# Antibody Fv Mutations at the Surface of an ArsR Family Transcriptional Regulator

The target is an ArsR family transcriptional regulator from bacteria.

Target sequence: MNQAHAAEVFRALSVPNRMHILMLLKAKGPLPVKTIAETLELTSPAVSQHLKVLRQAGLVQAERQGYFVPYAVDDHALSDCCGMLVHMCAHPGHHGKTSECACKTEAERLFHRRERLLSELHRIETELEAFREQGE

Starting antibody, heavy and light chains: VH: QVQLQESGPGLVKPSETLSLTCTVSGFIDLLNAWSWIRQPPGKGLEWIGYILNGVITKFHSPLKSRVTISVDTSKNQFSLKLSSVTAADTAVYYCAKDIDPSEGIPSGSVYFAYWGQGTLVTVSS VL: DIQMTQSPSSLSASVGDRVTITCRASENIGKYLAWYQQKQGKAPKLLLYAASNLADGVPSRFSGSGSGTDYTLTISSLQPEDFATYFCQHAQLPSLTFGQGTKLEIK

Predicted starting complex, target first:
């Protein structure tokens, strides 16, 4: 991701309601405009305009399902943006000292990682059990 | 396994504010829906509300004007305040967390996989 | 808010019986439905999510089906430990709703 694109992404995230939309979609997406609007207590036109800006920045994409058009986070684009910030925080810069990423505390990162790994382990065990049952 | 525990006064006077805290083992993942549910004695379950991302709240419509839910991530706690209580607010109050995301979980869903033990709050003079 | 209506309000059955409990939503909820079991004096336990998926540790005698507005919970062979109250729940954002409950009594 080049510097011009990164700047566009950060500009798109500079408005609180766009941050809330993105956070909601990350937690519970994909979601259609009506659900986003009702959950955040915004109007559907306001949400549509925010999604247009987020989509133009590459942070969300529409996932058509017939009449319904839910929006989802583009995790690749968000991950690239976050990677740039982590890179700047972690590099030894002026004064030769690295800083930790301000996005999460180390405890939050470890707890979140553990919970994801446990959920993935459970999913894998369920899939293995399903294969065993099918093979019988 | 996440564990949740409700705490707060068991007796609240009418017209005052009911205030409960849920303590979570580990930390509060802000991507989950952290919720309060209540059950009047001998009656069914009533969803009170949830908080997402520490800031996005939704409430059961009849309660909305009286309910506040908030998160204190530094204490691994989330809280319920219900103002202007009456005898009708007497119930067992539960805190809950939704199921973690995985394949097979539909988007935009809340399924309460983790519950506290419940705490009885009585509204009485 | 979506209304969830369970039927019956209560029922009695014998060990070994097949039991079916129904839940009707006031509008199409697209399989955004959970079932909970609550034993007296205890917190509810998630049995099924997304209408038909068994939660962790739930015995295979429990199953769920349905679509649109009409959903069912089935216990294929009732056991003594299944004496409880059962709740359905509409699970789709923005607002959540429980059914009024079905009390299952073992004869």
């Amino acid at each position: 991701m080049n510097q011009a694109h990164a700047a566009e992404v950060f500009r798109a995230l500079s408005v609180p309601n766009r941050m809330h939309i993105l956070m909601l979609l990350k937690a519970k997406g994909p979601l259609p405009v009506k659900t986003i609007a009702e959950t955040l207590e915004l109007t559907s036109p306001a949400v549509s305009q925010h999604l247009k800006v987020l989509r133009q920045a590459g942070l969300v994409q529409a996932e058509r399902q017939g009449y319904f058009v839910p929006y989802a986070v583009d995790d690749h684009a968000l991950s690239d943006c976050c990677g740039m910030l982590v890179h700047m925080c972690a590099h030894p810069g002026h004064h030769g000292k690295t800083s930790e990423c301000a996005c999460k505390t180390e405890a939050e990162r470890l707890f979140h990682r553990r919970e994801r790994l446990l959920s993935e382990l459970h999913r894998i065990e369920t899939e293995l059990e399903a294969f065993r049952e099918q093979g019988e | 396994q996440v564990q949740l525990q409700e705490s707060g006064p068991g007796l609240v006077k009418p017209s005052e504010t009911l205030s409960l805290t849920c303590t979570v083992s580990g930390f509060i993942d802000l991507l989950n829906a952290w919720s309060w549910i209540r059950q009047p004695p001998g009656k069914g379950l009533e969803w009170i509300g949830y908080i997402l991302n520490g800031v996005i709240t939704k409430f059961h419509s009849p309660l909305k004007s009286r309910v506040t839910i908030s998160v204190d991530t530094s204490k691994n706690q989330f809280s319920l305040k219900l103002s202007s209580v009456t005898a009708a607010d007497t119930a067992v109050y539960y805190c809950a967390k939704d199921i973690d995301p995985s394949e097979g979980i539909p988007s935009g869903s809340v399924y309460f996989a983790y519950w506290g033990q419940g705490t009885l709050v009585t509204v009485s003079s | 808010d979506i209304q969830m209506t369970q039927s019956p309000s209560s029922l009695s059955a014998s060990v070994g019986d097949r039991v079916t409990i129904t839940c009707r939503a006031s509008e199409n909820i697209g399989k955004y439905l959970a079932w909970y079991q609550q034993k007296q004096g205890k917190a509810p336990k998630l049995l099924l999510y997304a209408a038909s998926n068994l939660a962790d540790g739930v015995p295979s005698r429990f199953s769920g089906s349905g679509s649109g507005t009409d959903y069912t919970l089935t216990i294929s062979s009732l056991q003594p430990e299944d004496f409880a109250t059962y709740f359905c729940q509409h699970a789709q954002l923005p607002s959540l709703t429980f059914g009024q409950g079905t009390k299952l009594e073992i004869k």

Every structure and every binding effect described here came from computation; none was measured.

Variant 1. Heavy Leu52Ala + heavy Ser107Asn. Residues are counted straight along each chain. Leu52, in the second heavy-chain CDR loop, lay against the target's Lys28. Ser107, in the third, touched the target's Gly29 and Pro30, and its side chain hydrogen-bonded to the backbone of Pro30. The pair is predicted to be severely damaging, and the starting design remained the running best. The model could not place this variant reliably, so no new contacts can be described. One likely reason is that alanine is too small to replace leucine's greasy surface, but the effect of asparagine was not separated from it.

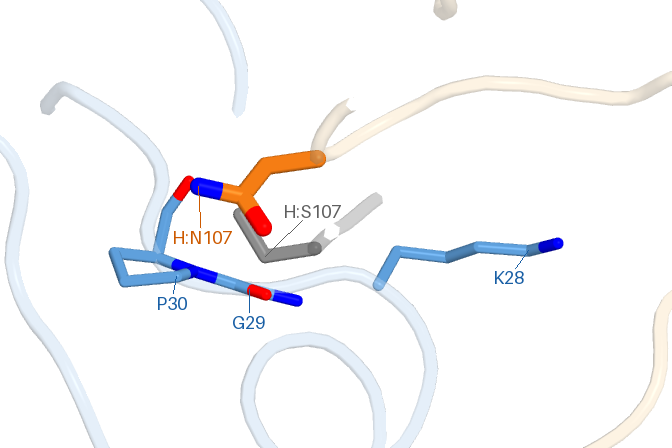
Heavy Ser107Asn near the target's Lys28, Gly29 and Pro30, with the old side chain in gray, the new one in orange and the target's residues in blue. Each close-up shows one of several predicted models, with close polar atoms joined by dashes; the text counts only contacts that most of the models share.

Variant 2. Heavy Tyr50Arg + heavy Gly108Asp. Tyr50, in the second heavy CDR loop, made only slight contact with the target's Thr39. Gly108, in the third, joined its backbone to that of the target's Lys28 through a hydrogen bond. Predicted affinity fell steeply, and neither mutation was kept. Again no trustworthy placement emerged. Both mutations introduced a charged side chain, one of them where glycine had none, which may have disturbed a close fit. The contacts cannot show which mutation mattered more.

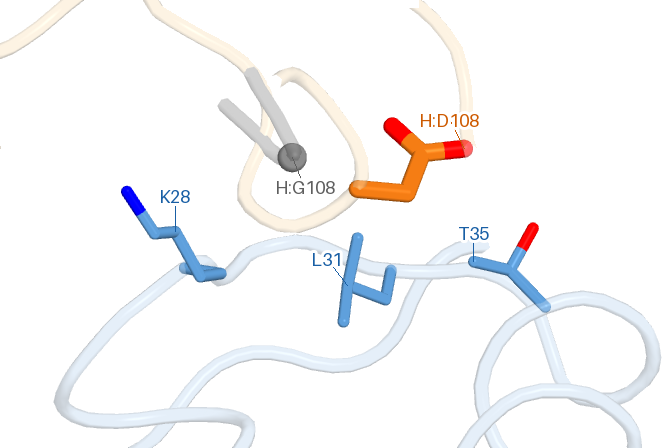
Heavy Gly108Asp, laid onto the earlier design's pose, near the target's Lys28, Leu31 and Thr35.

Variant 3. Heavy Asp29Ser + heavy Lys97His. Asp29 sat in the first heavy CDR loop and Lys97 at the start of the third; neither held a steady contact with the target. The model expected essentially no change in binding, so the pair was tolerated but not carried forward. Ser29 and His97 made no steady contact either, which probably explains why changing the charge at both places mattered so little.

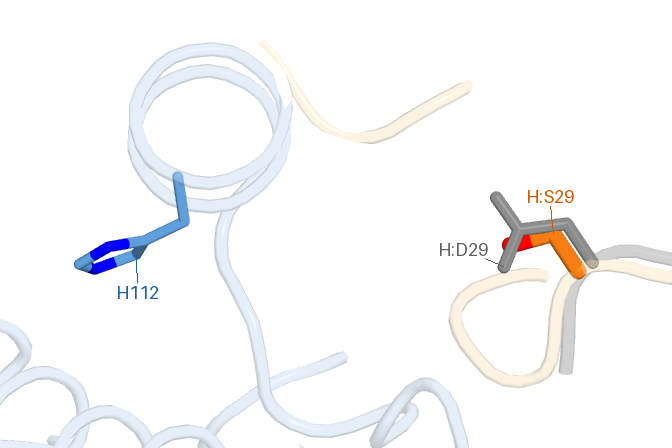
Heavy Asp29Ser near the target's His112.

Variant 4. Heavy Asp29Gln + heavy Asp98Tyr. Asp29 had no steady partner on the target, whereas Asp98, in the third heavy CDR loop, formed a salt bridge with the target's Lys28. This variant was far less likely to bind, by the model, and the running best stood. Its pose was too uncertain to read. Tyrosine carries no negative charge and cannot replace the salt bridge to Lys28, a plausible cause of the loss, although Asp29Gln was present as well.

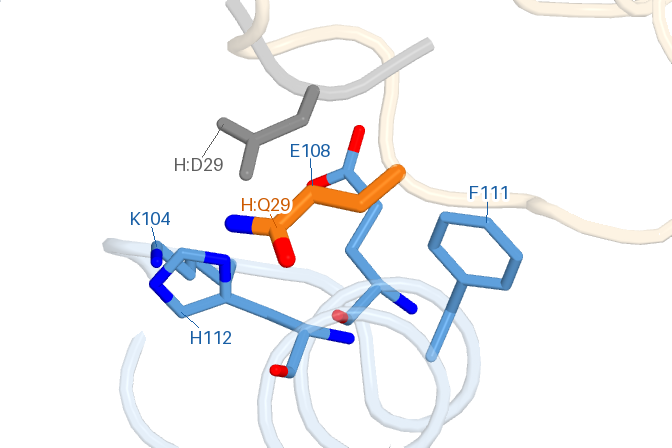
Heavy Asp29Gln, laid onto the earlier design's pose, near the target's Lys104, Glu108, Phe111 and His112.

Variant 5. Heavy Tyr50Ala + heavy Ile56Leu + light Asp56Gln. Heavy Tyr50 grazed the target's Thr39. Heavy Ile56, also in the second CDR loop, rested against the target's Leu24 and Leu40. Light Asp56, in the second light-chain CDR loop, had no steady target contact. The combination is predicted to be highly damaging, and all three mutations were dropped. No dependable pose was available. Tyr50Ala removed a large aromatic side chain, which may have contributed, but the three effects cannot be told apart.

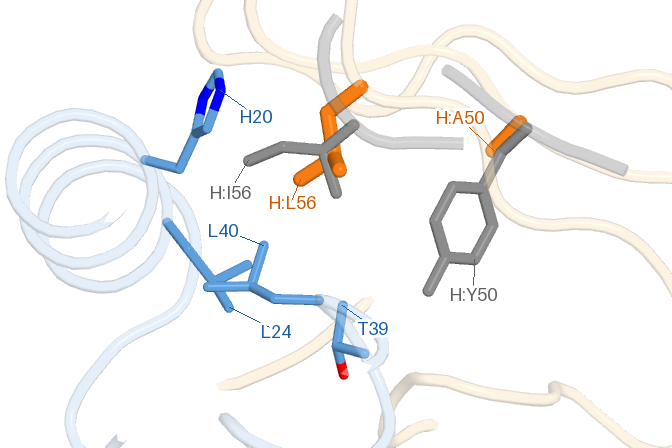
Heavy Ile56Leu and heavy Tyr50Ala near the target's His20, Leu24, Thr39 and Leu40.

Variant 6. Heavy Phe27Leu + heavy Asp98Glu. Phe27, in the first heavy CDR loop, had no steady contact in the running best, while Asp98 held its salt bridge with the target's Lys28. Predicted affinity stayed about the same, and the running best was left as it was. Glu98 kept the salt bridge, as expected of a side chain with the same charge, and Leu27 only brushed the target's Arg113. Elsewhere, the side chain of heavy Asn53 gained a hydrogen bond to the backbone of the target's Met23, while heavy Lys58 lost its packing against Thr39.

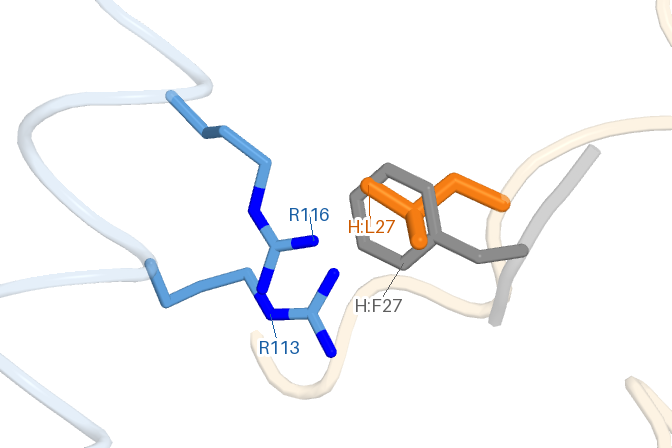
Heavy Phe27Leu near the target's Arg113 and Arg116, with the old binder laid onto the new pose.

Variant 7. Heavy Asp29His + heavy Ser109Gln. Asp29 had no steady target contact. Ser109, in the third heavy CDR loop, used its backbone to hydrogen-bond to the target's Lys28. By the model, this variant was less likely to bind than the running best, which was retained. Yet His29 now lay against the target's Phe111 and His112, and Gln109 preserved the backbone hydrogen bond. The contacts therefore do not explain the loss; they show only that added contact need not bring a predicted gain.

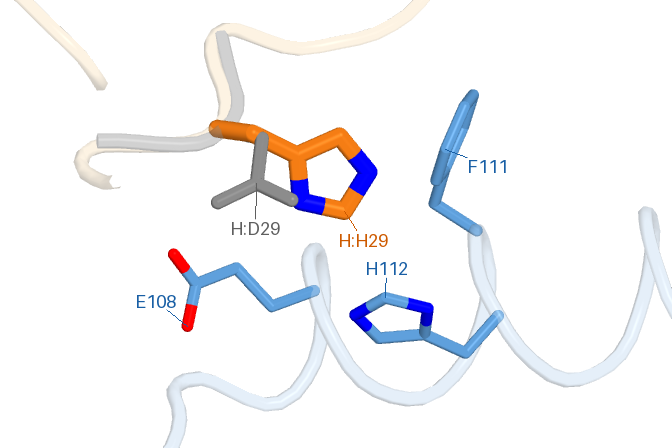
Heavy Asp29His near the target's Glu108, Phe111 and His112.

Variant 8. Heavy Pro101His + heavy Ser109Asp. Both positions lay in the third heavy CDR loop. Pro101 had no steady contact, and Ser109 made its backbone hydrogen bond to the target's Lys28. The pair is predicted to be damaging, and neither mutation was adopted. His101 just met the target's Ala27, and Asp109 kept the backbone bond. Nothing in these contacts accounts for the result, even though a negative charge near Lys28 might have seemed favorable.

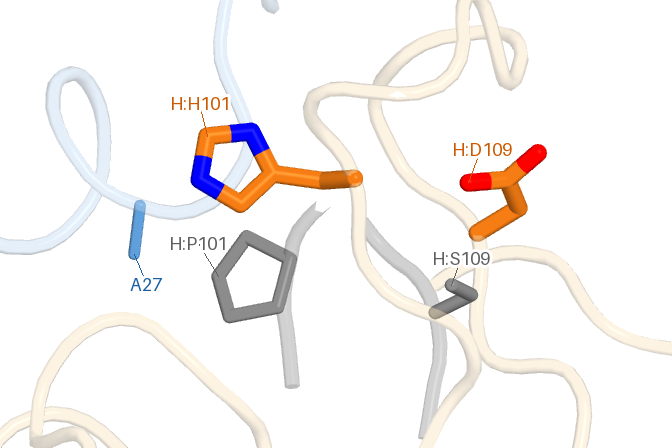
Heavy Ser109Asp and heavy Pro101His near the target's Ala27.

Variant 9. Heavy Gly26Ser + heavy Gly108Asp. Gly26, beside the first heavy CDR loop's contact region, had no steady target contact; Gly108 shared a backbone-to-backbone hydrogen bond with the target's Lys28. Predicted affinity fell, and the running best did not change. Ser26 still touched nothing steadily. Asp108 lay against the target's Leu31 and its backbone bond to Lys28 was gone, as was the Ser107 side chain's bond to the backbone of Pro30. Asn53, Val55 and Ile56 of the heavy chain gained contacts with Met23, without a predicted net benefit. Putting a charged side chain against leucine is a likely weakness.

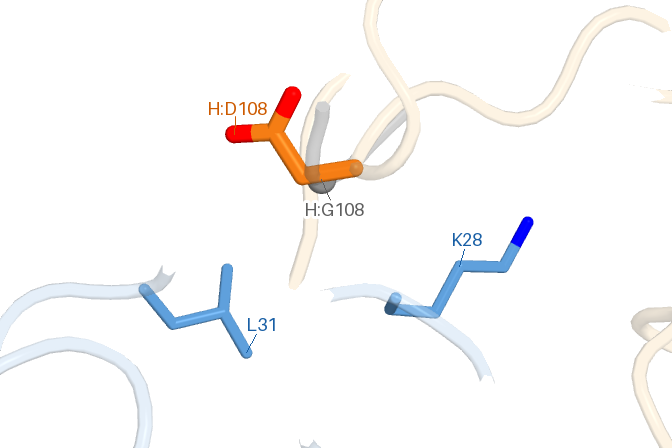
Heavy Gly108Asp near the target's Lys28 and Leu31.

Variant 10. Heavy Gly26Lys + heavy Lys97Arg. Neither original residue had a steady target contact. The model saw no meaningful difference in binding, and the running best was kept. Lys26 and Arg97 also lacked steady contacts, which fits the neutral result, although heavy Ser107 lost its packing against the target's Pro30.

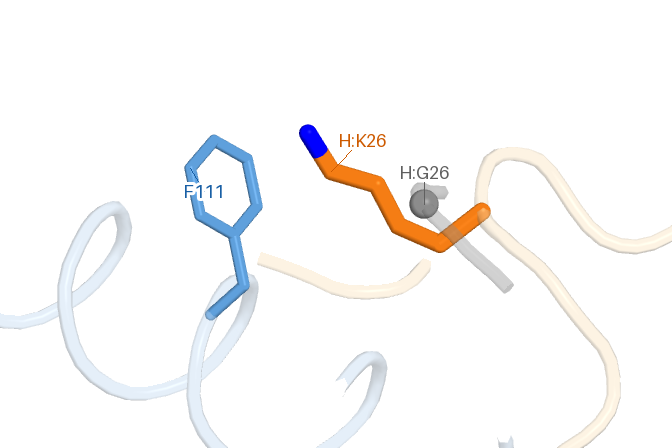
Heavy Gly26Lys near the target's Phe111.

Variant 11. Heavy Leu52Asp + heavy Ser107Lys. Leu52 covered part of the target's Lys28; Ser107 touched Gly29 and Pro30 and hydrogen-bonded through its side chain to the backbone of Pro30. The outcome was a large predicted loss, so both original residues stayed. The model gave no reliable arrangement for the new side chains. Lys107 brought a positive charge close to Lys28, a plausible source of repulsion, but Leu52Asp also removed a greasy contact, and the two were not tested apart.

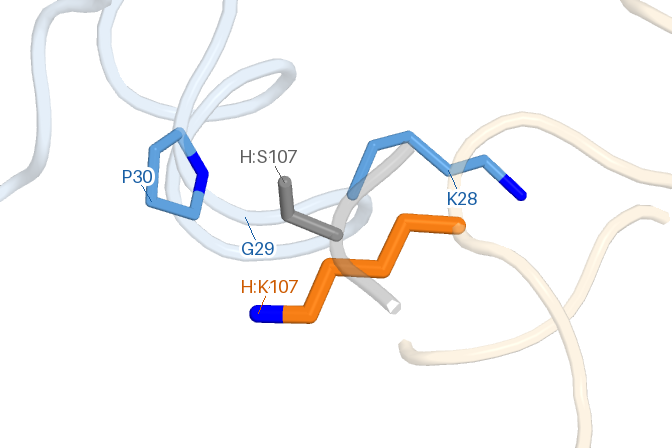
Heavy Ser107Lys near the target's Lys28, Gly29 and Pro30.

Variant 12. Heavy Leu31Thr + heavy Ile56Phe. Leu31, in the first heavy CDR loop, lay against the target's Lys26 and Ala27. Ile56 packed against Leu24 and Leu40. This exchange is predicted to be damaging, and the running best held. Thr31 kept Ala27 but lost Lys26, consistent with its smaller size. Phe56 reached His20 and Leu40 but no longer covered Leu24. Either change could have contributed.

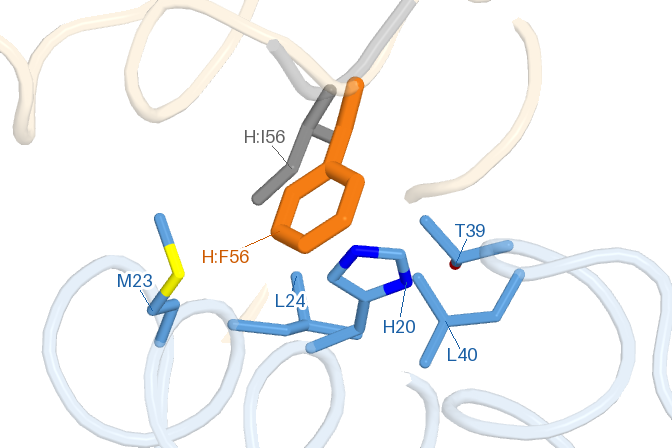
Heavy Ile56Phe near the target's His20, Met23, Leu24, Thr39 and Leu40.

Variant 13. Heavy Leu31Lys + heavy Leu52Ile. Leu31 rested on the target's Lys26 and Ala27, and Leu52 on Lys28. The pair is predicted to be advantageous, and both mutations were carried forward in a new running best. Lys31 still covered Lys26 and Ala27, despite lying near Lys26's like charge, and Ile52 kept its greasy contact with Lys28. The side chain of heavy Asn53 also gained a hydrogen bond to the backbone of Met23. That bond had appeared in earlier variants without a predicted gain, so the contacts leave the improvement largely unexplained.

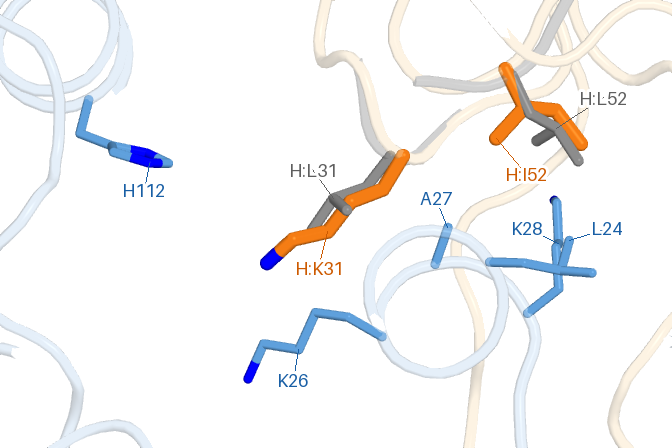
Heavy Leu31Lys and heavy Leu52Ile near the target's Leu24, Lys26, Ala27, Lys28 and His112.

Variant 14. Heavy Ile56Leu + light Leu93Gln. In the running best, heavy Ile56 packed against the target's Met23, Leu24 and Leu40. Light Leu93, in the third light CDR loop, lay against Lys28. Predicted affinity dropped sharply, and both mutations were rejected. The pose was again unreliable. Glutamine's polar end may suit this contact less well than leucine, but the heavy-chain change could equally have mattered.

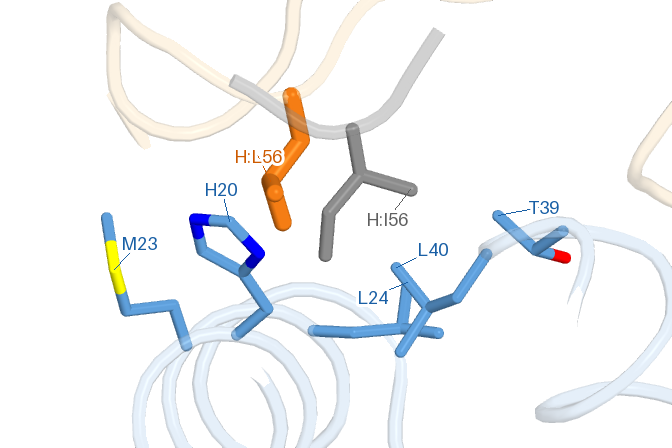
Heavy Ile56Leu near the target's His20, Met23, Leu24, Thr39 and Leu40.

Variant 15. Heavy Asn32Ser + heavy Val55Ile + heavy Lys58Gln. Asn32 touched the target's Lys28 lightly, and Val55 did the same with His20 and Met23. Lys58 hydrogen-bonded through its side chain to the backbone of Glu38 and formed a salt bridge with Glu41. The model rated the trio more likely to bind, and all three mutations entered the running best. Ser32 remained a light contact, while Ile55 packed more firmly against Met23, as its larger greasy side chain would allow. Gln58 exchanged the salt bridge for a hydrogen bond to Glu41, and its side chain also bonded to the backbone of Thr39 and packed there. The backbone of Lys31 gained a hydrogen bond to Lys28. The separate contributions are unknown.

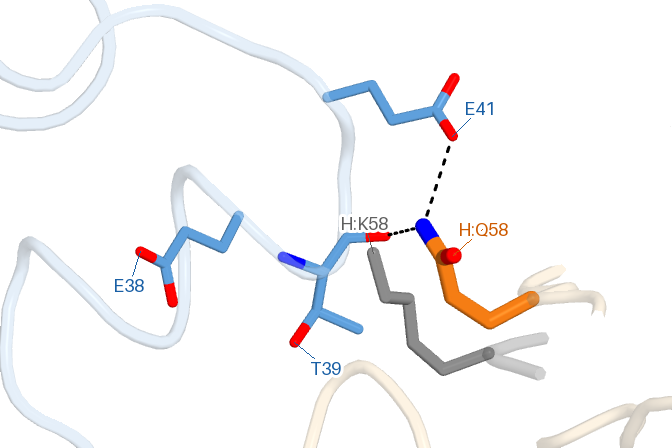
Heavy Lys58Gln near the target's Glu38, Thr39 and Glu41.

Variant 16. Heavy Phe27His + heavy Ile56Phe. Phe27 now lay against the target's Glu108 and Phe111, and Ile56 against Met23, Leu24 and Leu40. The variant is predicted to be damaging, and the running best was preserved. His27 lost steady contact, perhaps because it is smaller and more polar. Phe56 kept its neighbors and added His20, but Asn53 lost its packing on Met23 and Gln58 its hydrogen bond to Glu41.

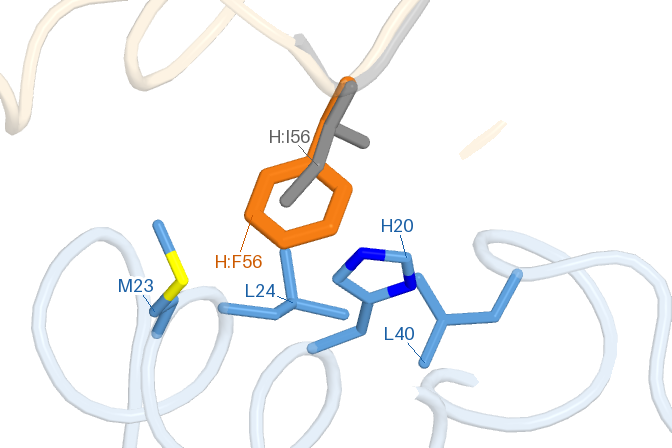
Heavy Ile56Phe near the target's His20, Met23, Leu24 and Leu40, with the old binder laid onto the new pose.

The overall best was therefore the design from variant 15, carrying heavy Leu31Lys, Asn32Ser, Leu52Ile, Val55Ile and Lys58Gln. It is predicted to bind better than the starting antibody, with moderate confidence in its modelled interface.

Final antibody, heavy and light chains: VH: QVQLQESGPGLVKPSETLSLTCTVSGFIDLKSAWSWIRQPPGKGLEWIGYIINGIITQFHSPLKSRVTISVDTSKNQFSLKLSSVTAADTAVYYCAKDIDPSEGIPSGSVYFAYWGQGTLVTVSS VL: DIQMTQSPSSLSASVGDRVTITCRASENIGKYLAWYQQKQGKAPKLLLYAASNLADGVPSRFSGSGSGTDYTLTISSLQPEDFATYFCQHAQLPSLTFGQGTKLEIK

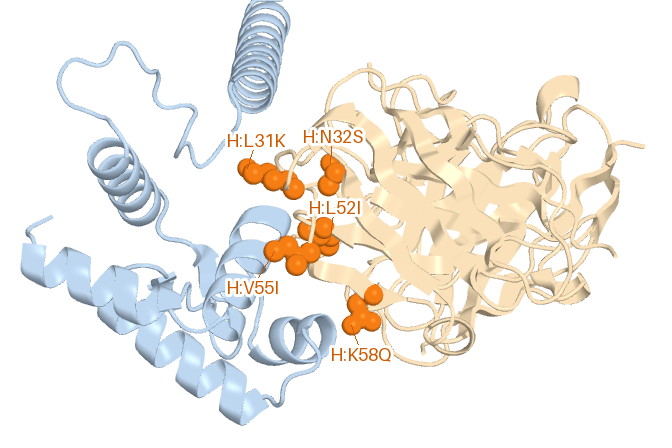
The whole final complex, with the target in pale blue, the binder in pale orange and the side chains that differ from the start as orange spheres.

What this target wants from a binder

The predictions favor a greasy second heavy CDR loop against the target's helices: isoleucine at 52 over Lys28, at 55 over Met23, and at 56 over Met23, Leu24 and Leu40. At 56, both leucine and phenylalanine appeared only in losing combinations, so isoleucine is the safer choice, though neither substitute was tested alone. Alanine and aspartate at 52 also fared badly, each alongside a change at 107.

Around this patch, the predictions favor a negative charge at heavy 98 for Lys28; aspartate and glutamate both kept that salt bridge. Glutamine at heavy 58 suits Thr39 and Glu41, while heavy Lys64 supplies a salt bridge to Glu41. Lysine at heavy 31 belonged to an improved pair, but its own share is unknown. Keeping glycine at 108 and serine at 107 and 109 is prudent, since every combination that changed them was predicted to lose. Light Leu93 and Pro94 complete the contact surface, the latter against Glu38 and Thr39.

What to avoid, on this evidence, is losing the charge at 98, placing a side chain at 108, or trimming the greasy contact at 52. Heavy 26 and 97 tolerated the changes that kept the core intact, but offered no predicted gain.